Nanobody mutations against a STAS-like domain

A methionine sits on one of the helices of this target, a STAS-like domain-containing protein from Gammaproteobacteria, offering a flexible, greasy side chain for a binder to grip. Nearby lie a second helix, the edge of a strand and a loop bearing a phenylalanine. A script mutated a nanobody against this surface, building each mutant on the running best. All the structures and binding effects described here were computed, and none was measured.

The target sequence: MNTIKVFELSGKNAVSIQGGRKLHEKIKDDLLAGRSVELDFEGVKIFASPFFNSSIGVFIKDIPIQTLMQRLEVKNLEQNGKELLNHVIDNAIRYYKSEGSIKNAFDEDPSEH

The starting nanobody: QVQLVESGGGLVQPGGSLRLSCAASGFYLRIHDMYWVRQAPGKGPEWLSHMAAITGTTKYTDSVKGRFTISRDNAKNTLYLQMNSLKPDDTAVYYCVAVNVMIRGLEYWGQGTQVTVSS

Backbone model:
């Protein structure tokens, strides 16, 4: 388990694409190698969709969502940040599903049609 | 606008059956740990059944094991609770609950549906 203190990367404001890409690059190799990552948002106060999409949402293109959920956990995120991140993840799944990448968004599930 | 909407409750005689539905909108139900929780008047909540995110592995509390079955239809984004051999003690408001497995502390509750088991 590798714990990343997001405040040390973004400071108080997790809002920019560049900040999100920085976090993405910090965790990408661990996630792809099958290691678990925990993101600690203690101290981060302001959130925006560009940050969450460029840091986390983009993984959904190339990593099955069940694999991502097994390897990535987020803690100490304030309620509005939790809701925004959940919305970003939902939108990313819908986006790749609409592009015909539904298999990439979900691993095989016999109940899924 | 995240929403869980339960339906299918009602009045049923002892020994009867009901099927509860929980329709989710604004998020994918499949990627959340899903629960059925009931609350009888004057009692604390009882977490009856669990369906794990993705895999769909199920667990039940002893009071309903063998009588209740949790299931999921991912295409309809809907959770179900099949309730058989109902008893007066099953009388409660039944809630559908979604717990996010990546985002610690994020959960959603429906408004609940009343189940009354009575002669």
């Amino acid at each position: 388990m590798n714990t990343i203190k997001v405040f040390e990367l973004s400071g108080k404001n997790a809002v920019s694409i560049q900040g999100g890409r920085k976090l993405h690059e910090k965790i990408k190799d661990d996630l792809l190698a099958g290691r678990s990552v925990e993101l600690d948002f203690e101290g981060v106060k302001i959130f925006a969709s560009p940050f969450f999409n460029s840091s986390i949402g983009v993984f959904i293109k190339d990593i099955p969502i069940q694999t991502l959920m097994q390897r990535l956990e987020v803690k100490n995120l304030e309620q509005n940040g939790k809701e925004l991140l959940n919305h970003v993840i939902d939108n990313a799944i819908r986006y790749y599903k609409s592009e015909g990448s539904i298999k990439n968004a979900f691993d095989e599930d016999p109940s899924e049609h | 606008q995240v929403q869980l909407v339960e339906s299918g409750g009602g009045l049923v005689q002892p020994g009867g059956s009901l099927r509860l539905s929980c329709a989710a909108s604004g998020f994918y139900l499949r990627i959340h740990d899903m629960y059925w929780v009931r609350q009888a008047p004057g009692k604390g909540p009882e977490w009856l059944s669990h369906m794990a995110a993705i895999t769909g592995t199920t667990k039940y509390t002893d009071s309903v094991k063998g009588r209740f079955t949790i299931s999921r239809d991912n295409a309809k984004n809907t959770l179900y609770l099949q309730m058989n051999s109902l008893k007066p003690d099953d009388t409660a408001v039944y809630y559908c609950v979604a717990v996010n497995v990546m985002i610690r502390g994020l959960e959603y509750w429906g408004q609940g549906t009343q189940v009354t088991v009575s002669s």

Residues are numbered sequentially along each chain, without an antibody numbering scheme. In the starting model, that methionine, Met69, was touched by the nanobody's Ile31 in CDR1, Ile54 in CDR2, and Val101 and Met102 in CDR3. The backbones of Met102 and Arg104 hydrogen bonded to the target's strand at Val74, and Arg104 formed salt bridges with the target's Glu38 and Glu73.

The first mutant combined Phe27 to Leu in CDR1 with Tyr108 to Ser in CDR3, and was predicted to be tolerated, leaving the running best unchanged. Phe27 had only grazed the target's Asn86 and Asp90, and leucine still brushed Asp90. The short serine lost the tyrosine's hydrogen bond to Asn86, which suggests that this bond was dispensable here.

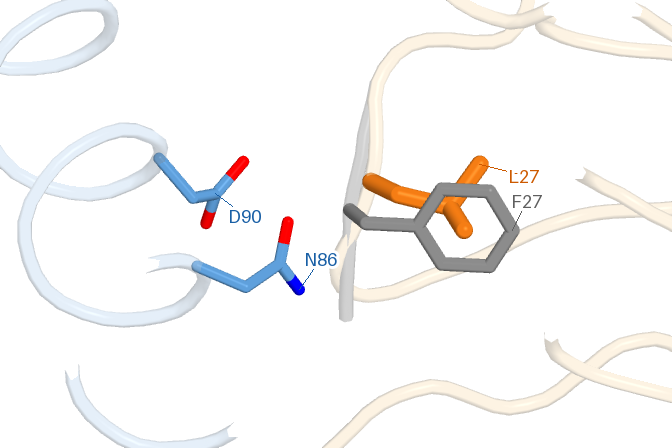
Phe27 to Leu near the target's Asn86 and Asp90, with the old side chain in gray, the new one in orange and target residues in blue. In every panel, a dashed line is a polar contact in that particular model; the text goes by what most predictions agree on, which may be fewer bonds.

Tyr28 to Phe, in CDR1, was predicted to strengthen binding and became the running best. The tyrosine had rested against the target's Ile93, Arg94 and Phe106; phenylalanine kept Ile93 and Arg94 but traded Phe106 for Asp90. The nanobody's framework Arg72 also lost a salt bridge to the target's Asp109. The tyrosine's hydroxyl had no hydrogen bond to the target, so removing it may have let the ring settle more comfortably against nonpolar atoms.

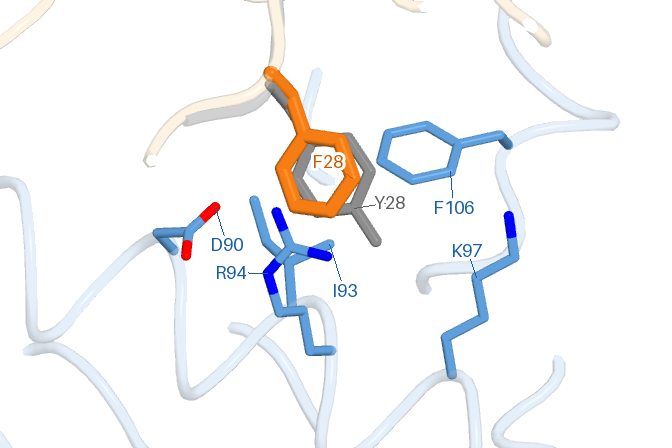
Tyr28 to Phe among the target's Asp90, Ile93, Arg94 and Phe106.

With Gly26 to Ser and Phe27 to His in CDR1, plus Asn100 to Ser in CDR3, the modelled interaction got much weaker. Ser26 gained a hydrogen bond to the target's Asp90 and His27 leaned on its Arg94, where the old residues had made only faint contact. Ser100, however, lost the asparagine's hydrogen bond to the target's Asn86. The new CDR1 contacts did not rescue the combination, and no single mutation could be blamed.

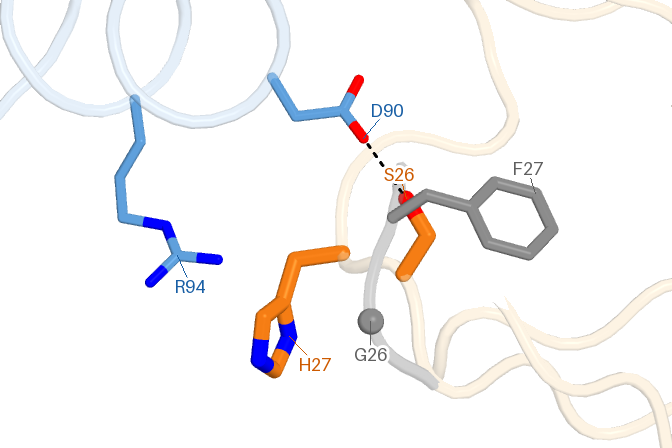
Phe27 to His and Gly26 to Ser beside the target's Asp90 and Arg94, with the old binder laid onto the new pose.

Ala53 to Ser and Gly56 to Pro in CDR2, together with Ile103 to Tyr in CDR3, made a far poorer predicted binder. Tyr103 kept the isoleucine's contacts with the target's Lys82, Leu85 and Asn86, reached Val74 and added hydrogen bonds. Ser53 made a backbone hydrogen bond to the target's Gln66, while position 56 stayed clear of the target. But the pose shifted, taking the nanobody's Phe28 off Ile93 and Arg94, and its Ile54 off Met69. The bulky tyrosine or the rigid proline may have forced that move.

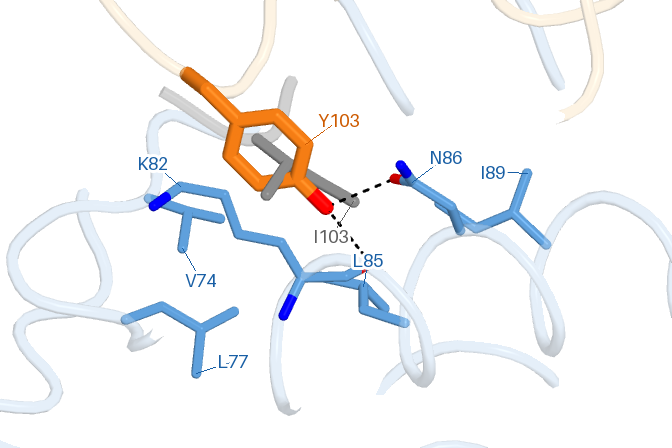
Ile103 to Tyr among the target's Val74, Lys82, Leu85 and Asn86.

Arg30 to Glu in CDR1 and Ile54 to Phe in CDR2 were together predicted to be advantageous, and both entered the running best. Position 30 lay against the target's Phe106 before and after its charge was reversed. Ile54 had touched the target's Gln66 and Met69, and the broader phenylalanine also covered Ile65 and Phe106. An aromatic ring suits such a hydrophobic patch and is the likelier explanation, although the two mutations were not separated.

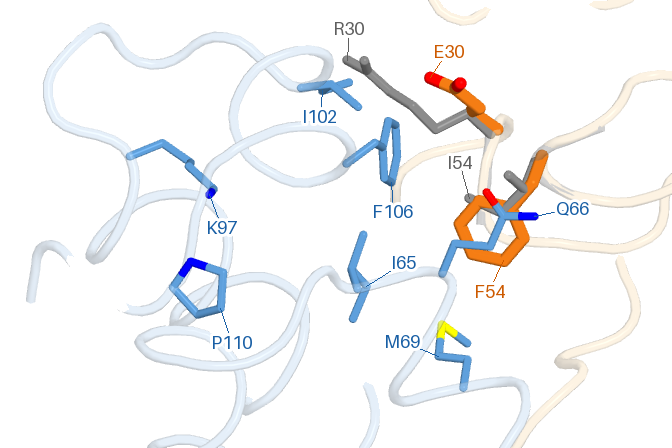
Ile54 to Phe and Arg30 to Glu near the target's Ile65, Gln66, Met69 and Phe106.

The CDR1 pair Glu30 to Gln and Ile31 to Ser was predicted to be harmless, with no clear gain, and was not kept. Gln30 stayed on the target's Phe106 and added a hydrogen bond to the backbone of its Asp107. Ser31 touched the target's Met69 and Phe106, as isoleucine had. Apparently neither a negative charge at 30 nor a large hydrophobic side chain at 31 was essential.

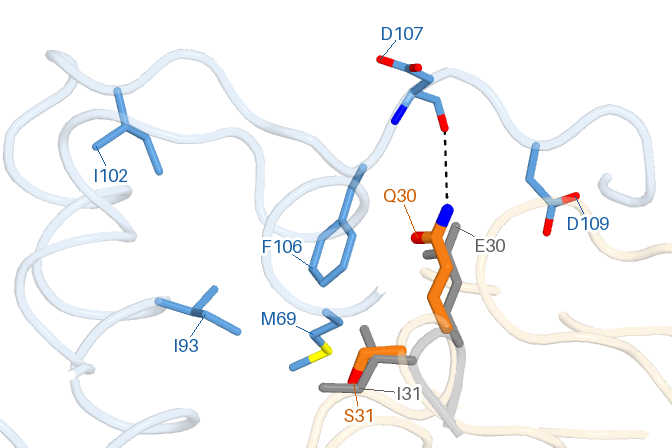
Ile31 to Ser and Glu30 to Gln near the target's Met69, Phe106 and Asp107.

Phe28 to Ile, Ile31 to Val and Phe54 to Tyr were jointly predicted to be very damaging. Ile28 gained a backbone hydrogen bond to the target's Asp90 but lost Arg94, and Val31 lost the target's Phe106. Tyr54 kept only Gln66, giving up Ile65, Met69 and Phe106 on the target. Its hydroxyl may have been unwelcome in that greasy patch, but the packing thinned at all three positions.

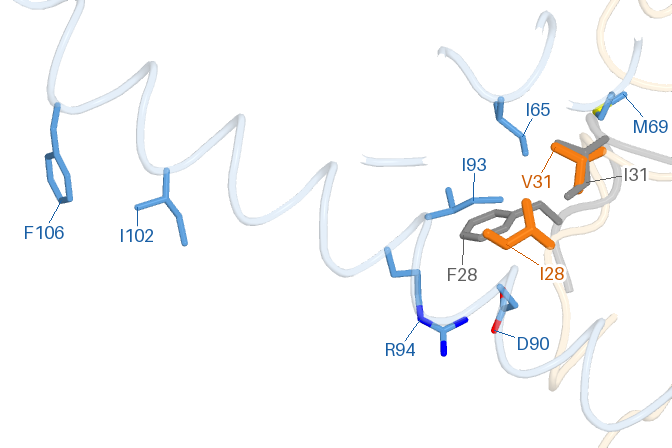
Phe28 to Ile and Ile31 to Val near the target's Met69, Asp90, Ile93, Arg94 and Phe106.

Gly26 to Asn with Ile103 to Phe was predicted to weaken binding sharply. The complex could not be modelled reliably, so the new contacts were unknown. Gly26 had only skimmed the target's Asp90, whereas Ile103 had nestled against its Lys82, Leu85 and Asn86. As with the earlier tyrosine, a ring may have been too large for that spot, though neither was tested alone.

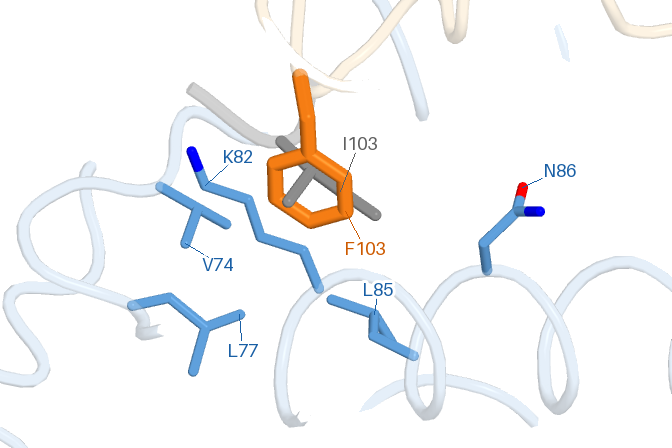
Ile103 to Phe beside the target's Lys82, Leu85 and Asn86.

The CDR3 mutations Asn100 to Ser and Val101 to Ile gave a much poorer predicted binder. Locally little changed: Ser100 still hydrogen bonded to the target's Asn86, and Ile101 still met its Met69. The nanobody as a whole moved, however, and CDR1 picked up new contacts. Met102 and Arg104 lost their backbone hydrogen bonds to the target's Val74, and Arg104 lost its salt bridge to Glu38. Losing that hold on the strand probably explains the drop.

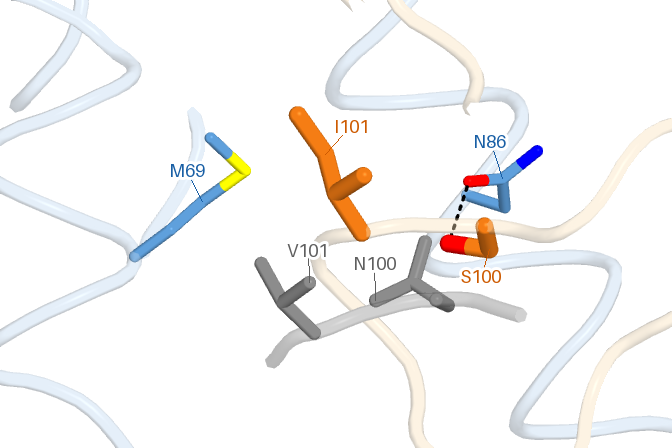
Asn100 to Ser and Val101 to Ile beside the target's Met69 and Asn86.

On its own, Gly105 to Lys in CDR3 was predicted to be harmful. Glycine had made glancing contact with the target's Lys82, and the new residue formed a backbone hydrogen bond to it, yet the mutant did worse. Placing one positive charge near another may have been costly, or the loop may have needed glycine's flexibility.

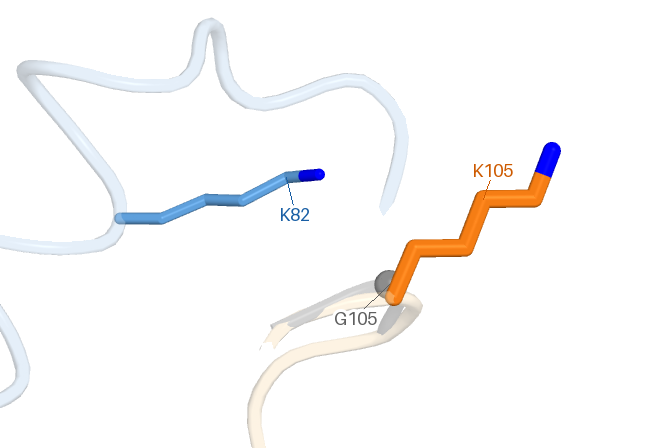
Gly105 to Lys next to the target's Lys82.

Leu29 to Ile, in CDR1, left the modelled interaction about the same, and the running best stood. Neither side chain made lasting contact with the target, so a neutral result for such similar residues was unsurprising.

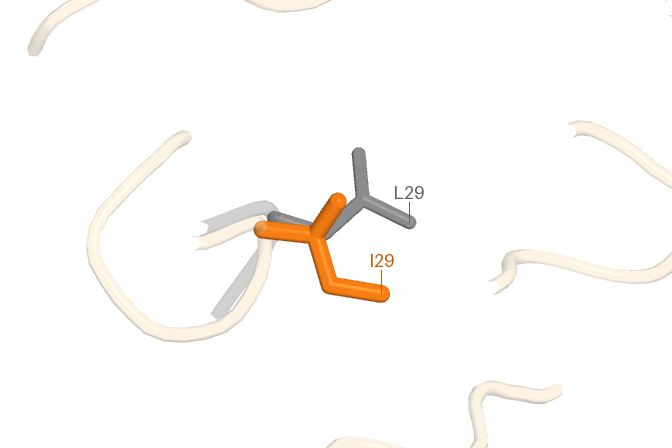
Leu29 to Ile, with no target residue close enough to be drawn.

Phe54 to Ala, Asn100 to Ser and Leu106 to Glu were together predicted to be highly damaging. No trustworthy pose emerged. Alanine removed the ring that had covered the target's Ile65, Gln66, Met69 and Phe106, while glutamate put a charge where the CDR3 leucine had lain against the target's Lys82 and Asn86. Either could have hurt, as could another serine at 100.

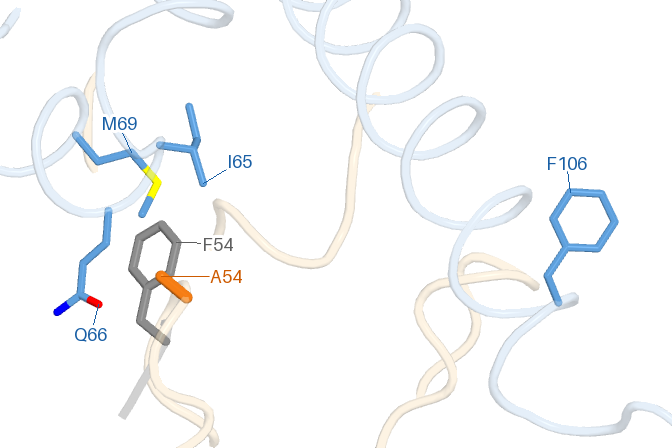
Phe54 to Ala facing the target's Ile65, Gln66, Met69 and Phe106.

For Gly26 to Ala, Ile31 to Val and Leu106 to Arg, the modelled interaction became far weaker. The pose was again too uncertain to read. Arginine replaced a leucine that had touched the target's Lys82, so charge repulsion is one possibility. Lost bulk at 31 is a less convincing cause, since the smaller serine had been tolerated there.

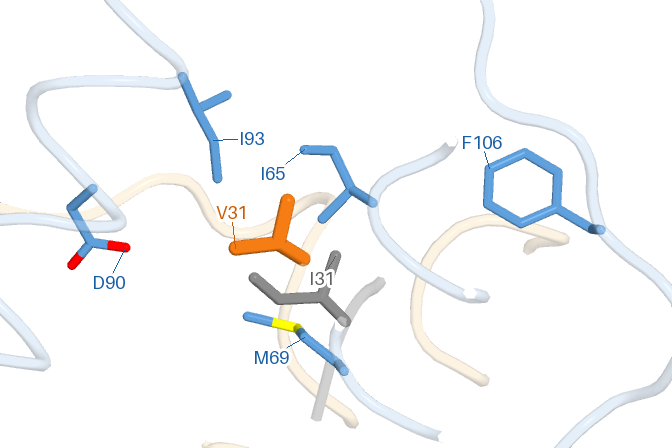
Ile31 to Val near the target's Ile65, Met69, Ile93 and Phe106.

Leu29 to Ile and His32 to Phe in CDR1, with Val101 to Ile in CDR3, produced a better predicted binder, which took over as the running best. Ile29 remained away from the target, Phe32 grazed its Asn86 as histidine had, and Ile101 replaced valine against its Met69. The nanobody's Phe28 lost contact with Asp90, and its Asn100 lost the hydrogen bond to Asn86. These contacts do not explain the gain. Ile29 had been neutral alone, which points toward the other two mutations, and Ile101's presence here casts suspicion on Ser100 in their earlier pairing.

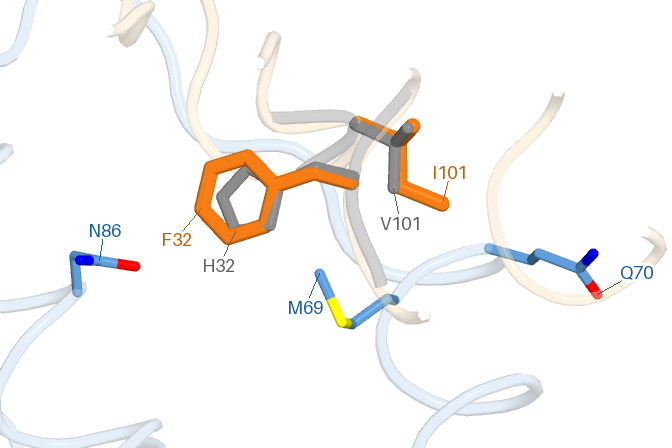
Val101 to Ile and His32 to Phe near the target's Met69, Gln70 and Asn86.

Asn100 to Trp with Tyr108 to Phe was predicted to be very harmful. The model gave no dependable placement. Asn100 had sat in light contact with the target's Met69 and Asn86, where tryptophan may simply not fit. Phe108 lacked the hydroxyl that had bonded to Asn86, but losing that bond had been tolerated before, making tryptophan the likelier cause.

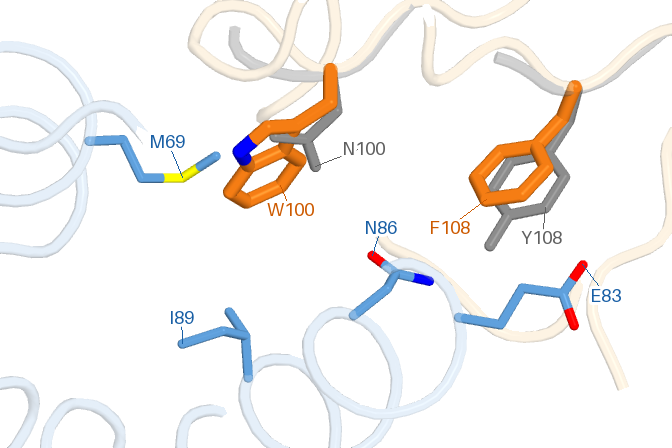
Asn100 to Trp and Tyr108 to Phe near the target's Met69, Asn86 and Ile89, with the mutant laid onto the earlier design's pose.

Gly26 to Ser, Phe54 to Glu and Ile101 to Val were predicted to weaken binding greatly. Ser26 only brushed the target, and Val101 still touched its Met69. Glu54 hydrogen bonded to the target's Gln70 but abandoned Ile65, Gln66 and Met69, while the nanobody's Glu30 and Ile31 both left the target's Phe106. A polar bond was probably a poor trade for covering the hydrophobic patch, though the other mutations may have contributed.

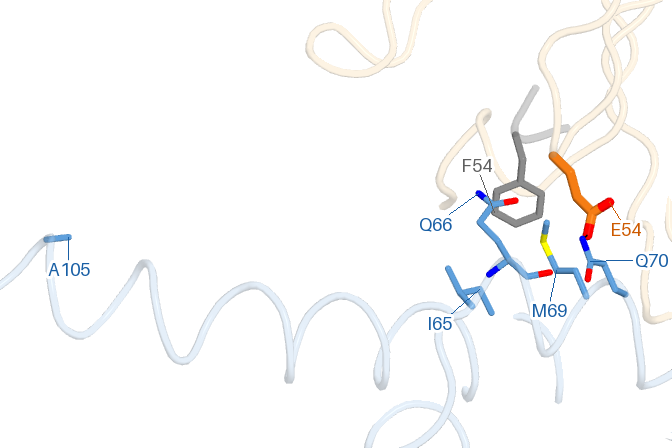
Phe54 to Glu near the target's Ile65, Gln66, Met69 and Gln70.

The best design overall carried Tyr28 to Phe, Leu29 to Ile, Arg30 to Glu, His32 to Phe, Ile54 to Phe and Val101 to Ile. It was a far better predicted binder than the starting nanobody, and its interface was modelled with confidence.

The final sequence: QVQLVESGGGLVQPGGSLRLSCAASGFFIEIFDMYWVRQAPGKGPEWLSHMAAFTGTTKYTDSVKGRFTISRDNAKNTLYLQMNSLKPDDTAVYYCVAVNIMIRGLEYWGQGTQVTVSS

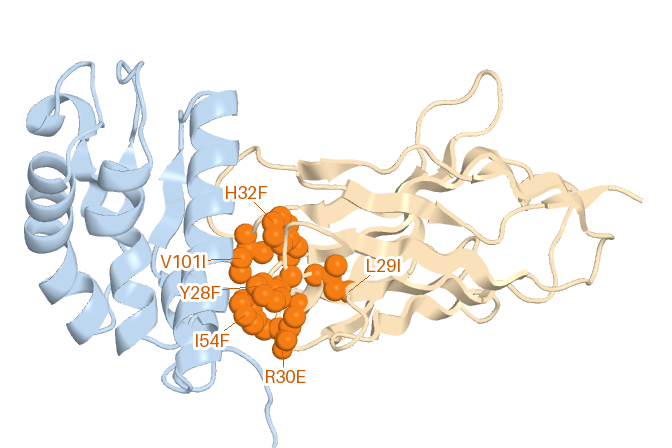
The final complex, with the target in pale blue, the nanobody in pale orange and side chains that differ from the start as orange spheres.

The predictions favor a binder that surrounds the target's Met69 with hydrophobic side chains: phenylalanine at 54, which also covers Ile65, with isoleucine at 101 and methionine at 102. They favor phenylalanine over tyrosine at 28, against the target's Ile93, Arg94 and Phe106. CDR3 in the best models kept its backbone paired with the target's Val74, its Arg104 bridged to Glu38 and Glu73, and its aliphatic Ile103 and Leu106 against the helix bearing Lys82 and Asn86. Binder positions 27, 29, 30, 31 and 108 accepted at least some change.

The predictions argue against lysine at 105. More tentatively, because these mutations always came with others, they argue against rings at 103, charges at 106, small or polar residues at 54, and replacing Gly26 or Asn100. New hydrogen bonds did not make up for lost packing or a disturbed hold on the target's strand.